The binder covered a surface of the Enterobacteriaceae tail fiber assembly protein made up of an exposed strand, a hydrophobic patch around a loop tryptophan, and a helix end and loop rich in alanine and glycine.

Target sequence: MVNIKNFTPGNPKTPEQLELANKHRVLFLFSEDGQEWYEAQKQFAADTIKFSYDSDGVIRSISRDVSALWPVNMSVAEVADTTANREWISAAAGGLMVRTL

Starting minibinder, 92 residues: DEKWVEIIEIIVDPKGFGKKVFTFNSKSSTKEKREKYLKEYLDNLREQFKNNIFKIKIIPRSNSEELKKIAEEIKKFIEEEYGDIIESIKIE

The two are predicted to dock like this:
């Protein structure tokens, strides 16, 4: 299951990204290991639940459509789309710390 | 079965960049934390999508009166603090 850490805003780095930025003022996020967010989205499976979480482990966004996440200062992970996973992810949204294990 | 019964989704649509979703659980978040996290996220979107005007939808995922009340609180907070960058905001 994909878990990509700590996206932050960054400047375009490739010629393709520079072209997009100059033409459309497109904004970019980069993970701590250097992956760009629109490209990184391709790693996620179509039939999983995706969520973003902050440095305290609080879940801030949940979607089956990874393109609906904009993970500024957040990490993004996926889990299998099961009832058990939906329940714990939804319980963790917006305030409780869930990473005690 | 798609039961997100305690979930409120807030969909922010910065024109030209696709919809962005925020998620709160009504049982695991307080009003203070929801407003803090909304402020952080909306401030980030305003800075990153400069000179944009946003359409916002607030979607309680169940018909509970508690979620409807929380959705109205969220709508009021956003209208009061971010009204100058909102094209429309509605509860669905």
């Amino acid at each position: 299951m994909v878990n990509i850490k700590n996206f932050t805003p960054g400047n375009p780095k490739t010629p393709e990204q520079l072209e997009l930025a100059n033409k459309h003022r497109v904004l970019f996020l980069f993970s701590e290991d250097g992956q760009e967010w629109y490209e990184a989205q391709k790693q996620f499976a179509a039939d999983t639940i995706k969520f973003s979480y902050d440095s305290d482990g609080v879940i801030r966004s949940i979607s089956r459509d990874v393109s609906a996440l904009w993970p500024v200062n957040m990490s993004v992970a996926e889990v299998a789309d099961t009832t058990a996973n939906r329940e714990w992810i939804s319980a963790a949204a917006g305030g409780l710390m869930v990473r005690t294990l | 079965d798609e039961k997100w019964v305690e979930i409120i989704e807030i969909i922010v649509d910065p024109k030209g960049f696709g919809k962005k979703v925020f998620t709160f659980n009504s049982k695991s978040s307080t009003k203070e934390k929801r407003e803090k996290y909304l402020k952080e996220y909306l401030d980030n979107l305003r800075e990153q999508f400069k000179n944009n005007i946003f359409k916002i939808k607030i979607i309680p995922r169940s018909n509970s009166e508690e979620l409807k009340k929380i959705a109205e609180e969220i709508k009021k907070f956003i209208e009061e603090e971010y009204g100058d960058i909102i094209e429309s905001i509605k509860i669905e």

All structures and binding effects described here were computed, not measured. Each step began from the best design so far, and mutations always refer to the binder.

## Step 1: Q48V and F49Y

Binder Gln48, in helix 2, touched target Pro9 and hydrogen-bonded to Trp70, while the binder's next residue, Phe49, lay against target Leu27 and Trp70. The mutant was predicted to bind far worse. Valine reached target Leu27, but tyrosine found no stable contact, suggesting poorer coverage of the hydrophobic patch.

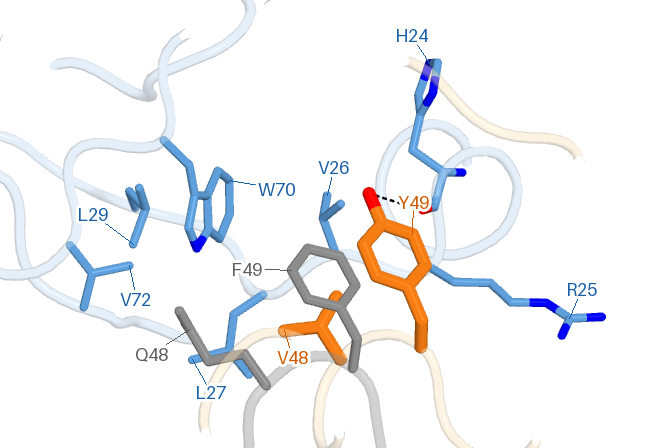
Q48V and F49Y, with old side chains gray, new ones orange, and target residues including Leu27 and Trp70 blue. Dashes in these pictures mark polar contacts in a single prediction; the discussion ignores those that don't recur across predictions.

## Step 2: W4R and V21E

Binder Trp4, in helix 1, rested on target Ile62, Arg86 and Ser90. In strand 2, binder Val21 made backbone hydrogen bonds to target Ser61 and Ala68. These mutations were predicted to be severely damaging, and the binder could not be placed reliably. Charged side chains may have suited these packing sites poorly.

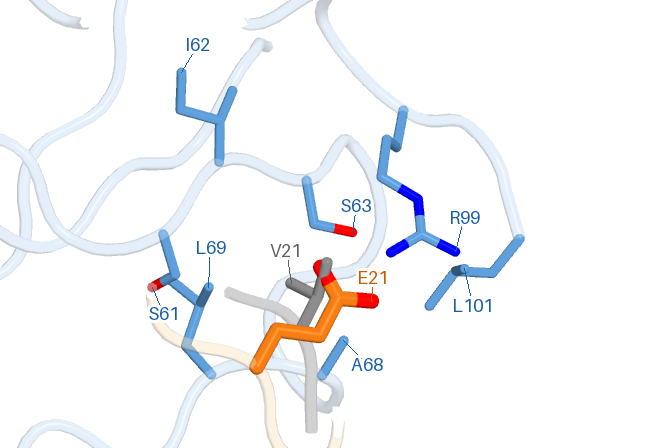
V21E near target Ser61, Ile62 and Ala68.

## Step 3: E2R and K33Q

Binder Glu2, in helix 1, formed a salt bridge with target Arg64, and binder Lys33, in helix 2, grazed target Gly94 and Gly95. Predicted binding became much worse. Neither replacement held a contact, and reversing the charge that had paired with an arginine plausibly contributed.

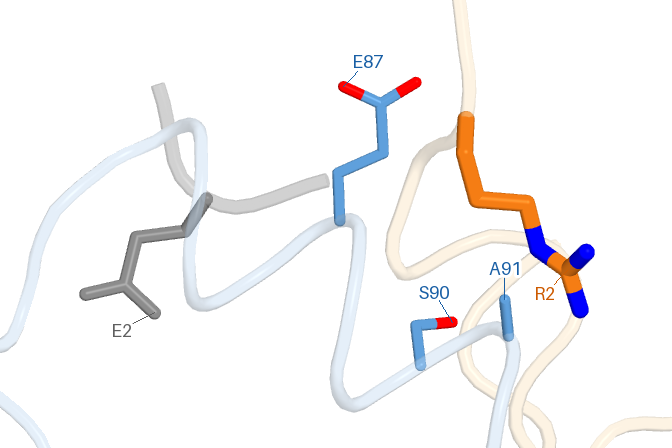
E2R near target Glu87, Ser90 and Ala91, with the old binder overlaid on the new pose.

## Step 4: I7V and Y37R

Binder Ile7, in strand 1, touched target Ser90, and binder Tyr37, in helix 2, lay across target Val58, Arg60 and Gly94. The pair was predicted to be very damaging. No dependable pose emerged, perhaps because an aromatic surface gave way to a positive charge beside target Arg60.

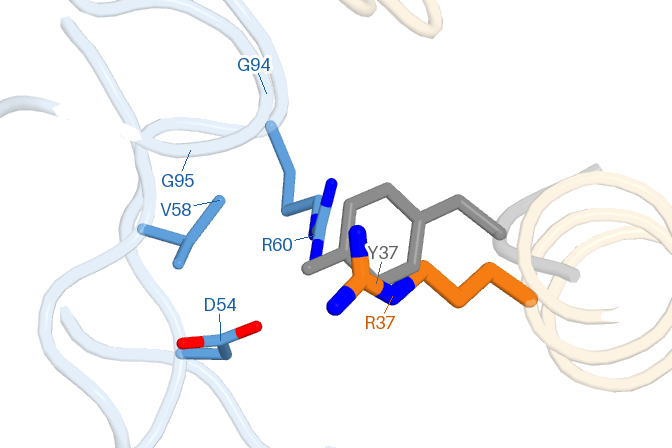
Y37R beside target Val58, Arg60 and Gly94.

## Step 5: K19Q and E40D

The binder's loop residue Lys19 brushed target Ser67 and Ala68, while binder Glu40, in helix 2, paired with target Arg60. This design was predicted to bind far worse. Glutamine kept the glancing contacts, but the salt bridge disappeared, probably because aspartate is one methylene shorter.

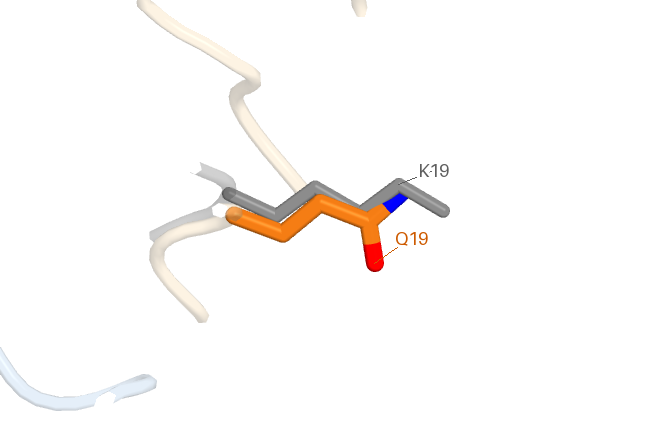
K19Q, with no target residue near enough to draw.

## Step 6: F24Y and Y41D

Binder Phe24, in strand 2, skimmed target Ala93 and Gly94, and binder Tyr41, in helix 2, had no lasting contact. The mutations were predicted to be advantageous, and both were carried forward. Binder Tyr24 remained peripheral, whereas Asp41 joined Glu40 in pairing with target Arg60. That salt bridge seemed the likelier explanation, although neither mutation was tested alone.

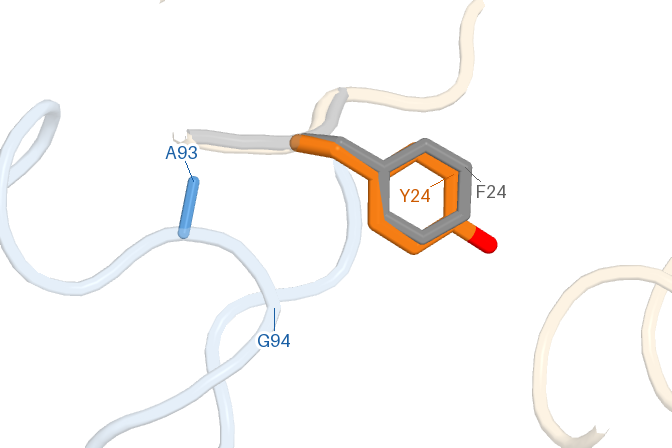
F24Y beside target Ala93 and Gly94.

## Step 7: K20R and D41G

Binder Lys20, in strand 2, leaned on target Trp70, and binder Asp41 held its bridge to target Arg60. The prediction was for far worse binding, with no trustworthy placement. Glycine removed the carboxylate and may have loosened helix 2, though the arginine could also have mattered.

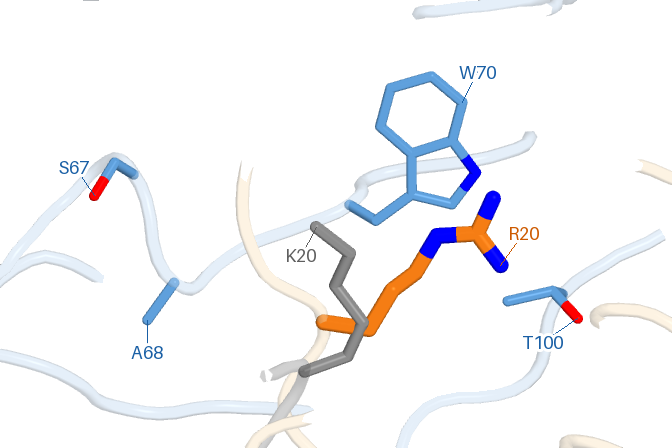
K20R near target Ser67, Ala68 and Trp70.

## Step 8: W4E and N25Q

Binder Trp4 still covered target Ile62, Arg86 and Ser90, while binder Asn25, in strand 2, hydrogen-bonded to the target backbone at Ser90 and Ala93. Replacing them was predicted to be highly damaging. Glutamate made no steady contact, glutamine bonded to target Ala91 instead, and binder Ser28 lost its hydrogen bonds. The longer amide may have upset a closely spaced network.

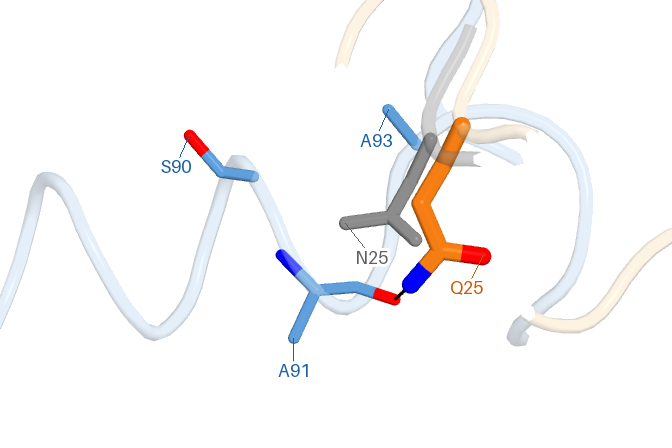
N25Q beside target Ser90, Ala91 and Ala93.

## Step 9: S28Y and S29Q

In a binder loop, Ser28 hydrogen-bonded to the backbone of target Ala91 and Ala93 and touched Leu96, while binder Ser29 met target Gly94. The variant was predicted to bind worse. Tyrosine lay against target Ala91 and Gly94, and glutamine picked up a bond to target Ala93, apparently too little to replace the close fit of the serines.

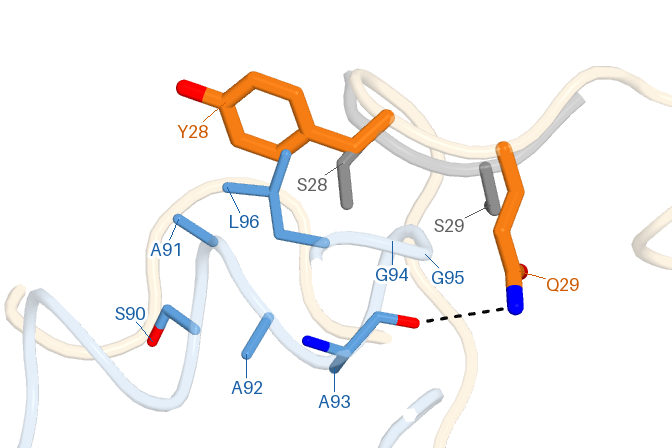
S28Y and S29Q along target Ser90 to Leu96.

## Step 10: V21F and E40Q

Binder Val21 sat against target Ala68, bonded backbone to backbone, and binder Glu40 paired with target Arg60. Modelled binding was far worse, and the pose became uncertain. Extra bulk beside the backbone pairing, loss of the negative charge, or both could have been responsible.

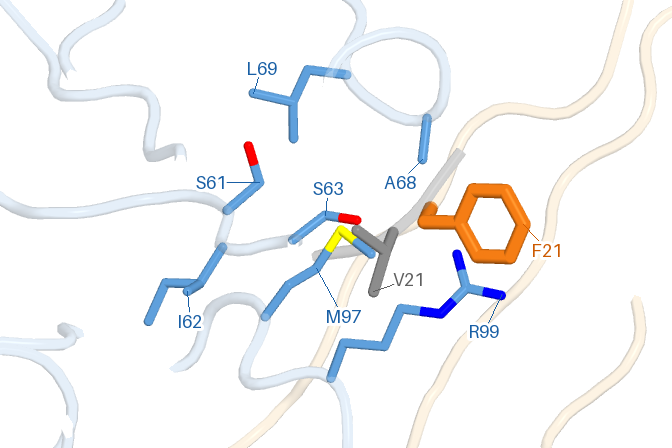
V21F near target Ser61, Ala68 and Leu69.

## Step 11: E47A and Q48M

In binder helix 2, Glu47 had no persistent contact, and Gln48 now touched target Pro9 and Leu27. This pair was predicted to bind better and gave the new best design so far. Alanine only grazed target Leu27, but methionine nestled among target Pro9, Leu27, Leu29, Trp70 and Val72, with a backbone hydrogen bond to Leu27. Binder Phe17 also gained contact with target His24 and Val26. A flexible, nonpolar side chain probably filled the patch better than an amide.

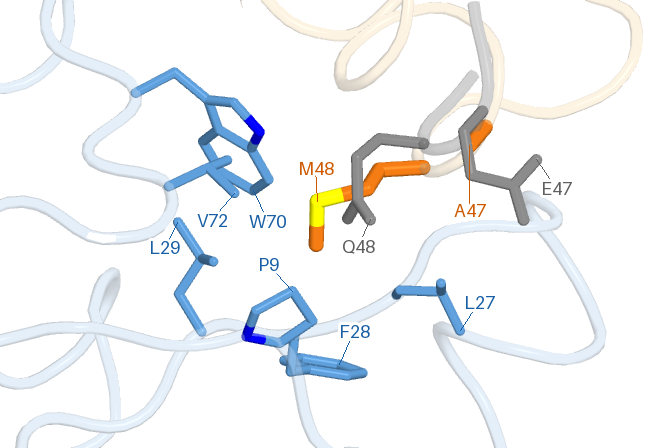
Q48M and E47A with target Pro9, Leu27, Leu29, Trp70 and Val72.

## Step 12: I7F and M48Q

Binder Ile7 touched target Ser90, and binder Met48 occupied the hydrophobic patch. The changes were predicted to be strongly damaging. Phenylalanine held no contact, and the restored glutamine no longer reached target Leu29 or Val72. This fitted a preference for methionine, although the bulkier ring at position 7 may have shared the blame.

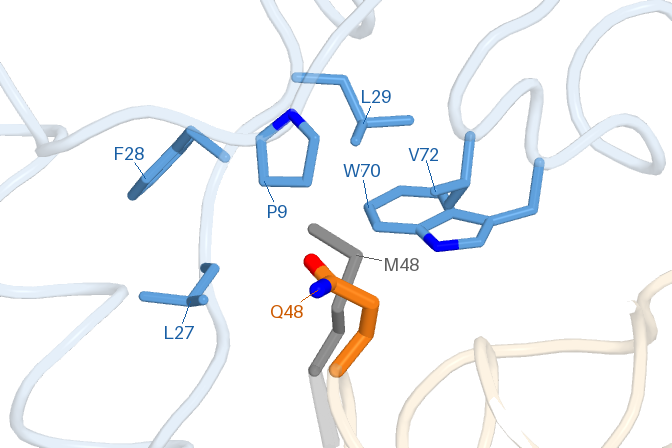
M48Q among target Leu27, Leu29, Trp70 and Val72.

## Step 13: K20D and V21F

Binder Lys20 lay on target Trp70, and binder Val21 bonded to target Ser61 and Ala68. Much worse binding was predicted. The binder shifted, with aspartate pairing with target Arg99 and phenylalanine meeting target Trp70 and Val98. Binder Thr23 lost its backbone bond to target Arg60, so the new contacts seemingly came at the expense of strand pairing.

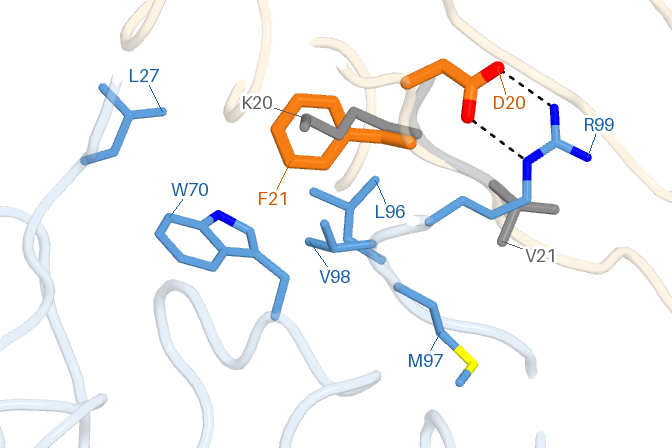
V21F and K20D near target Trp70, Val98 and Arg99, with the old binder overlaid on the new pose.

## Step 14: V5S and Y24F

Binder Val5, in helix 1, had no stable contact, and binder Tyr24 skimmed target Ala93 and Gly94. The combination was predicted to be advantageous and was kept. Neither position changed its contacts, leaving no direct explanation. Elsewhere, binder Trp4 let go of the target, while binder Asp1 and Glu2 engaged target Arg86 and Glu87, respectively. This rearrangement may have helped despite bringing like charges together.

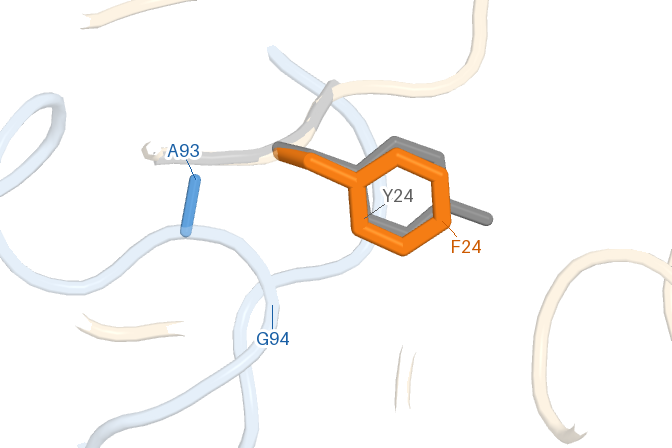
Y24F beside target Ala93 and Gly94.

## Step 15: F24W and D41Q

Binder Phe24 lightly touched target Ala93 and Gly94, and binder Asp41 paired with target Arg60. The mutant was predicted to bind far worse. In a shifted pose, tryptophan merely brushed target Arg60, and glutamine grazed target Trp70 and Met74. The lost salt bridge and the larger ring were both plausible causes.

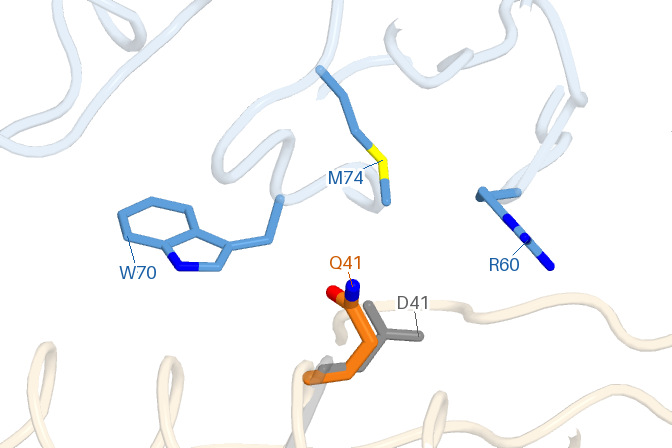
D41Q with target Arg60, Trp70 and Met74.

## Step 16: F17T and S28M

The binder's loop residue Phe17 rested on target His24 and Val26, and binder Ser28 bonded to the backbone of target Ala91 and Ala93. These mutations were predicted to be damaging. Threonine made no lasting contact, and methionine simply lay against target Ala91. Lost aromatic packing and lost hydrogen bonds could each have contributed.

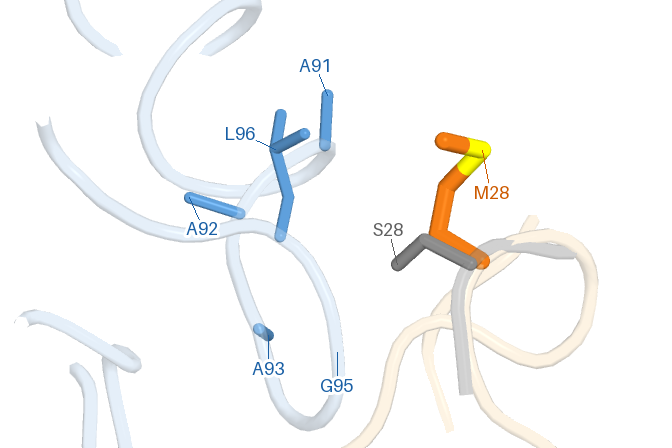
S28M near target Ala91, Ala93 and Leu96.

## What the target wants from a binder

The best design overall came from step 14 and was predicted to bind far better than the start, with a confidently modelled interface. It carried V5S, Y41D, E47A and Q48M, position 24 having returned to phenylalanine.

Final sequence: DEKWSEIIEIIVDPKGFGKKVFTFNSKSSTKEKREKYLKEDLDNLRAMFKNNIFKIKIIPRSNSEELKKIAEEIKKFIEEEYGDIIESIKIE

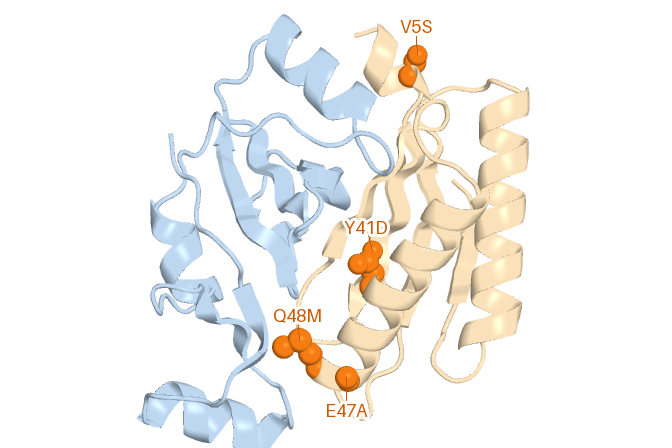
The final complex, with the target pale blue, the binder pale orange, and side chains that differ from the start as orange spheres.

The predictions favored a binder strand hydrogen-bonded through Val21 and Thr23 to target Arg60, Ser61, Ile62 and Ala68. Around target Arg60, they favored an aromatic ring and acids of suitable reach, supplied by binder Tyr37, Glu40 and Asp41. The patch around target Leu27 and Trp70 suited nonpolar contacts from binder Leu45, Met48 and Phe49, flanked by Phe17 and Lys20. The target backbone from Ser90 to Ala93 suited short polar partners, binder Asn25 and Ser28.

Because mutations came in pairs, these individual preferences remained inferences. With that caution, the predictions argued against bulk or charge at binder position 21, larger side chains at 25 and 28, a positive charge at 37, shortening the acid at 40, neutralizing either 40 or 41, and a short or polar side chain at 48.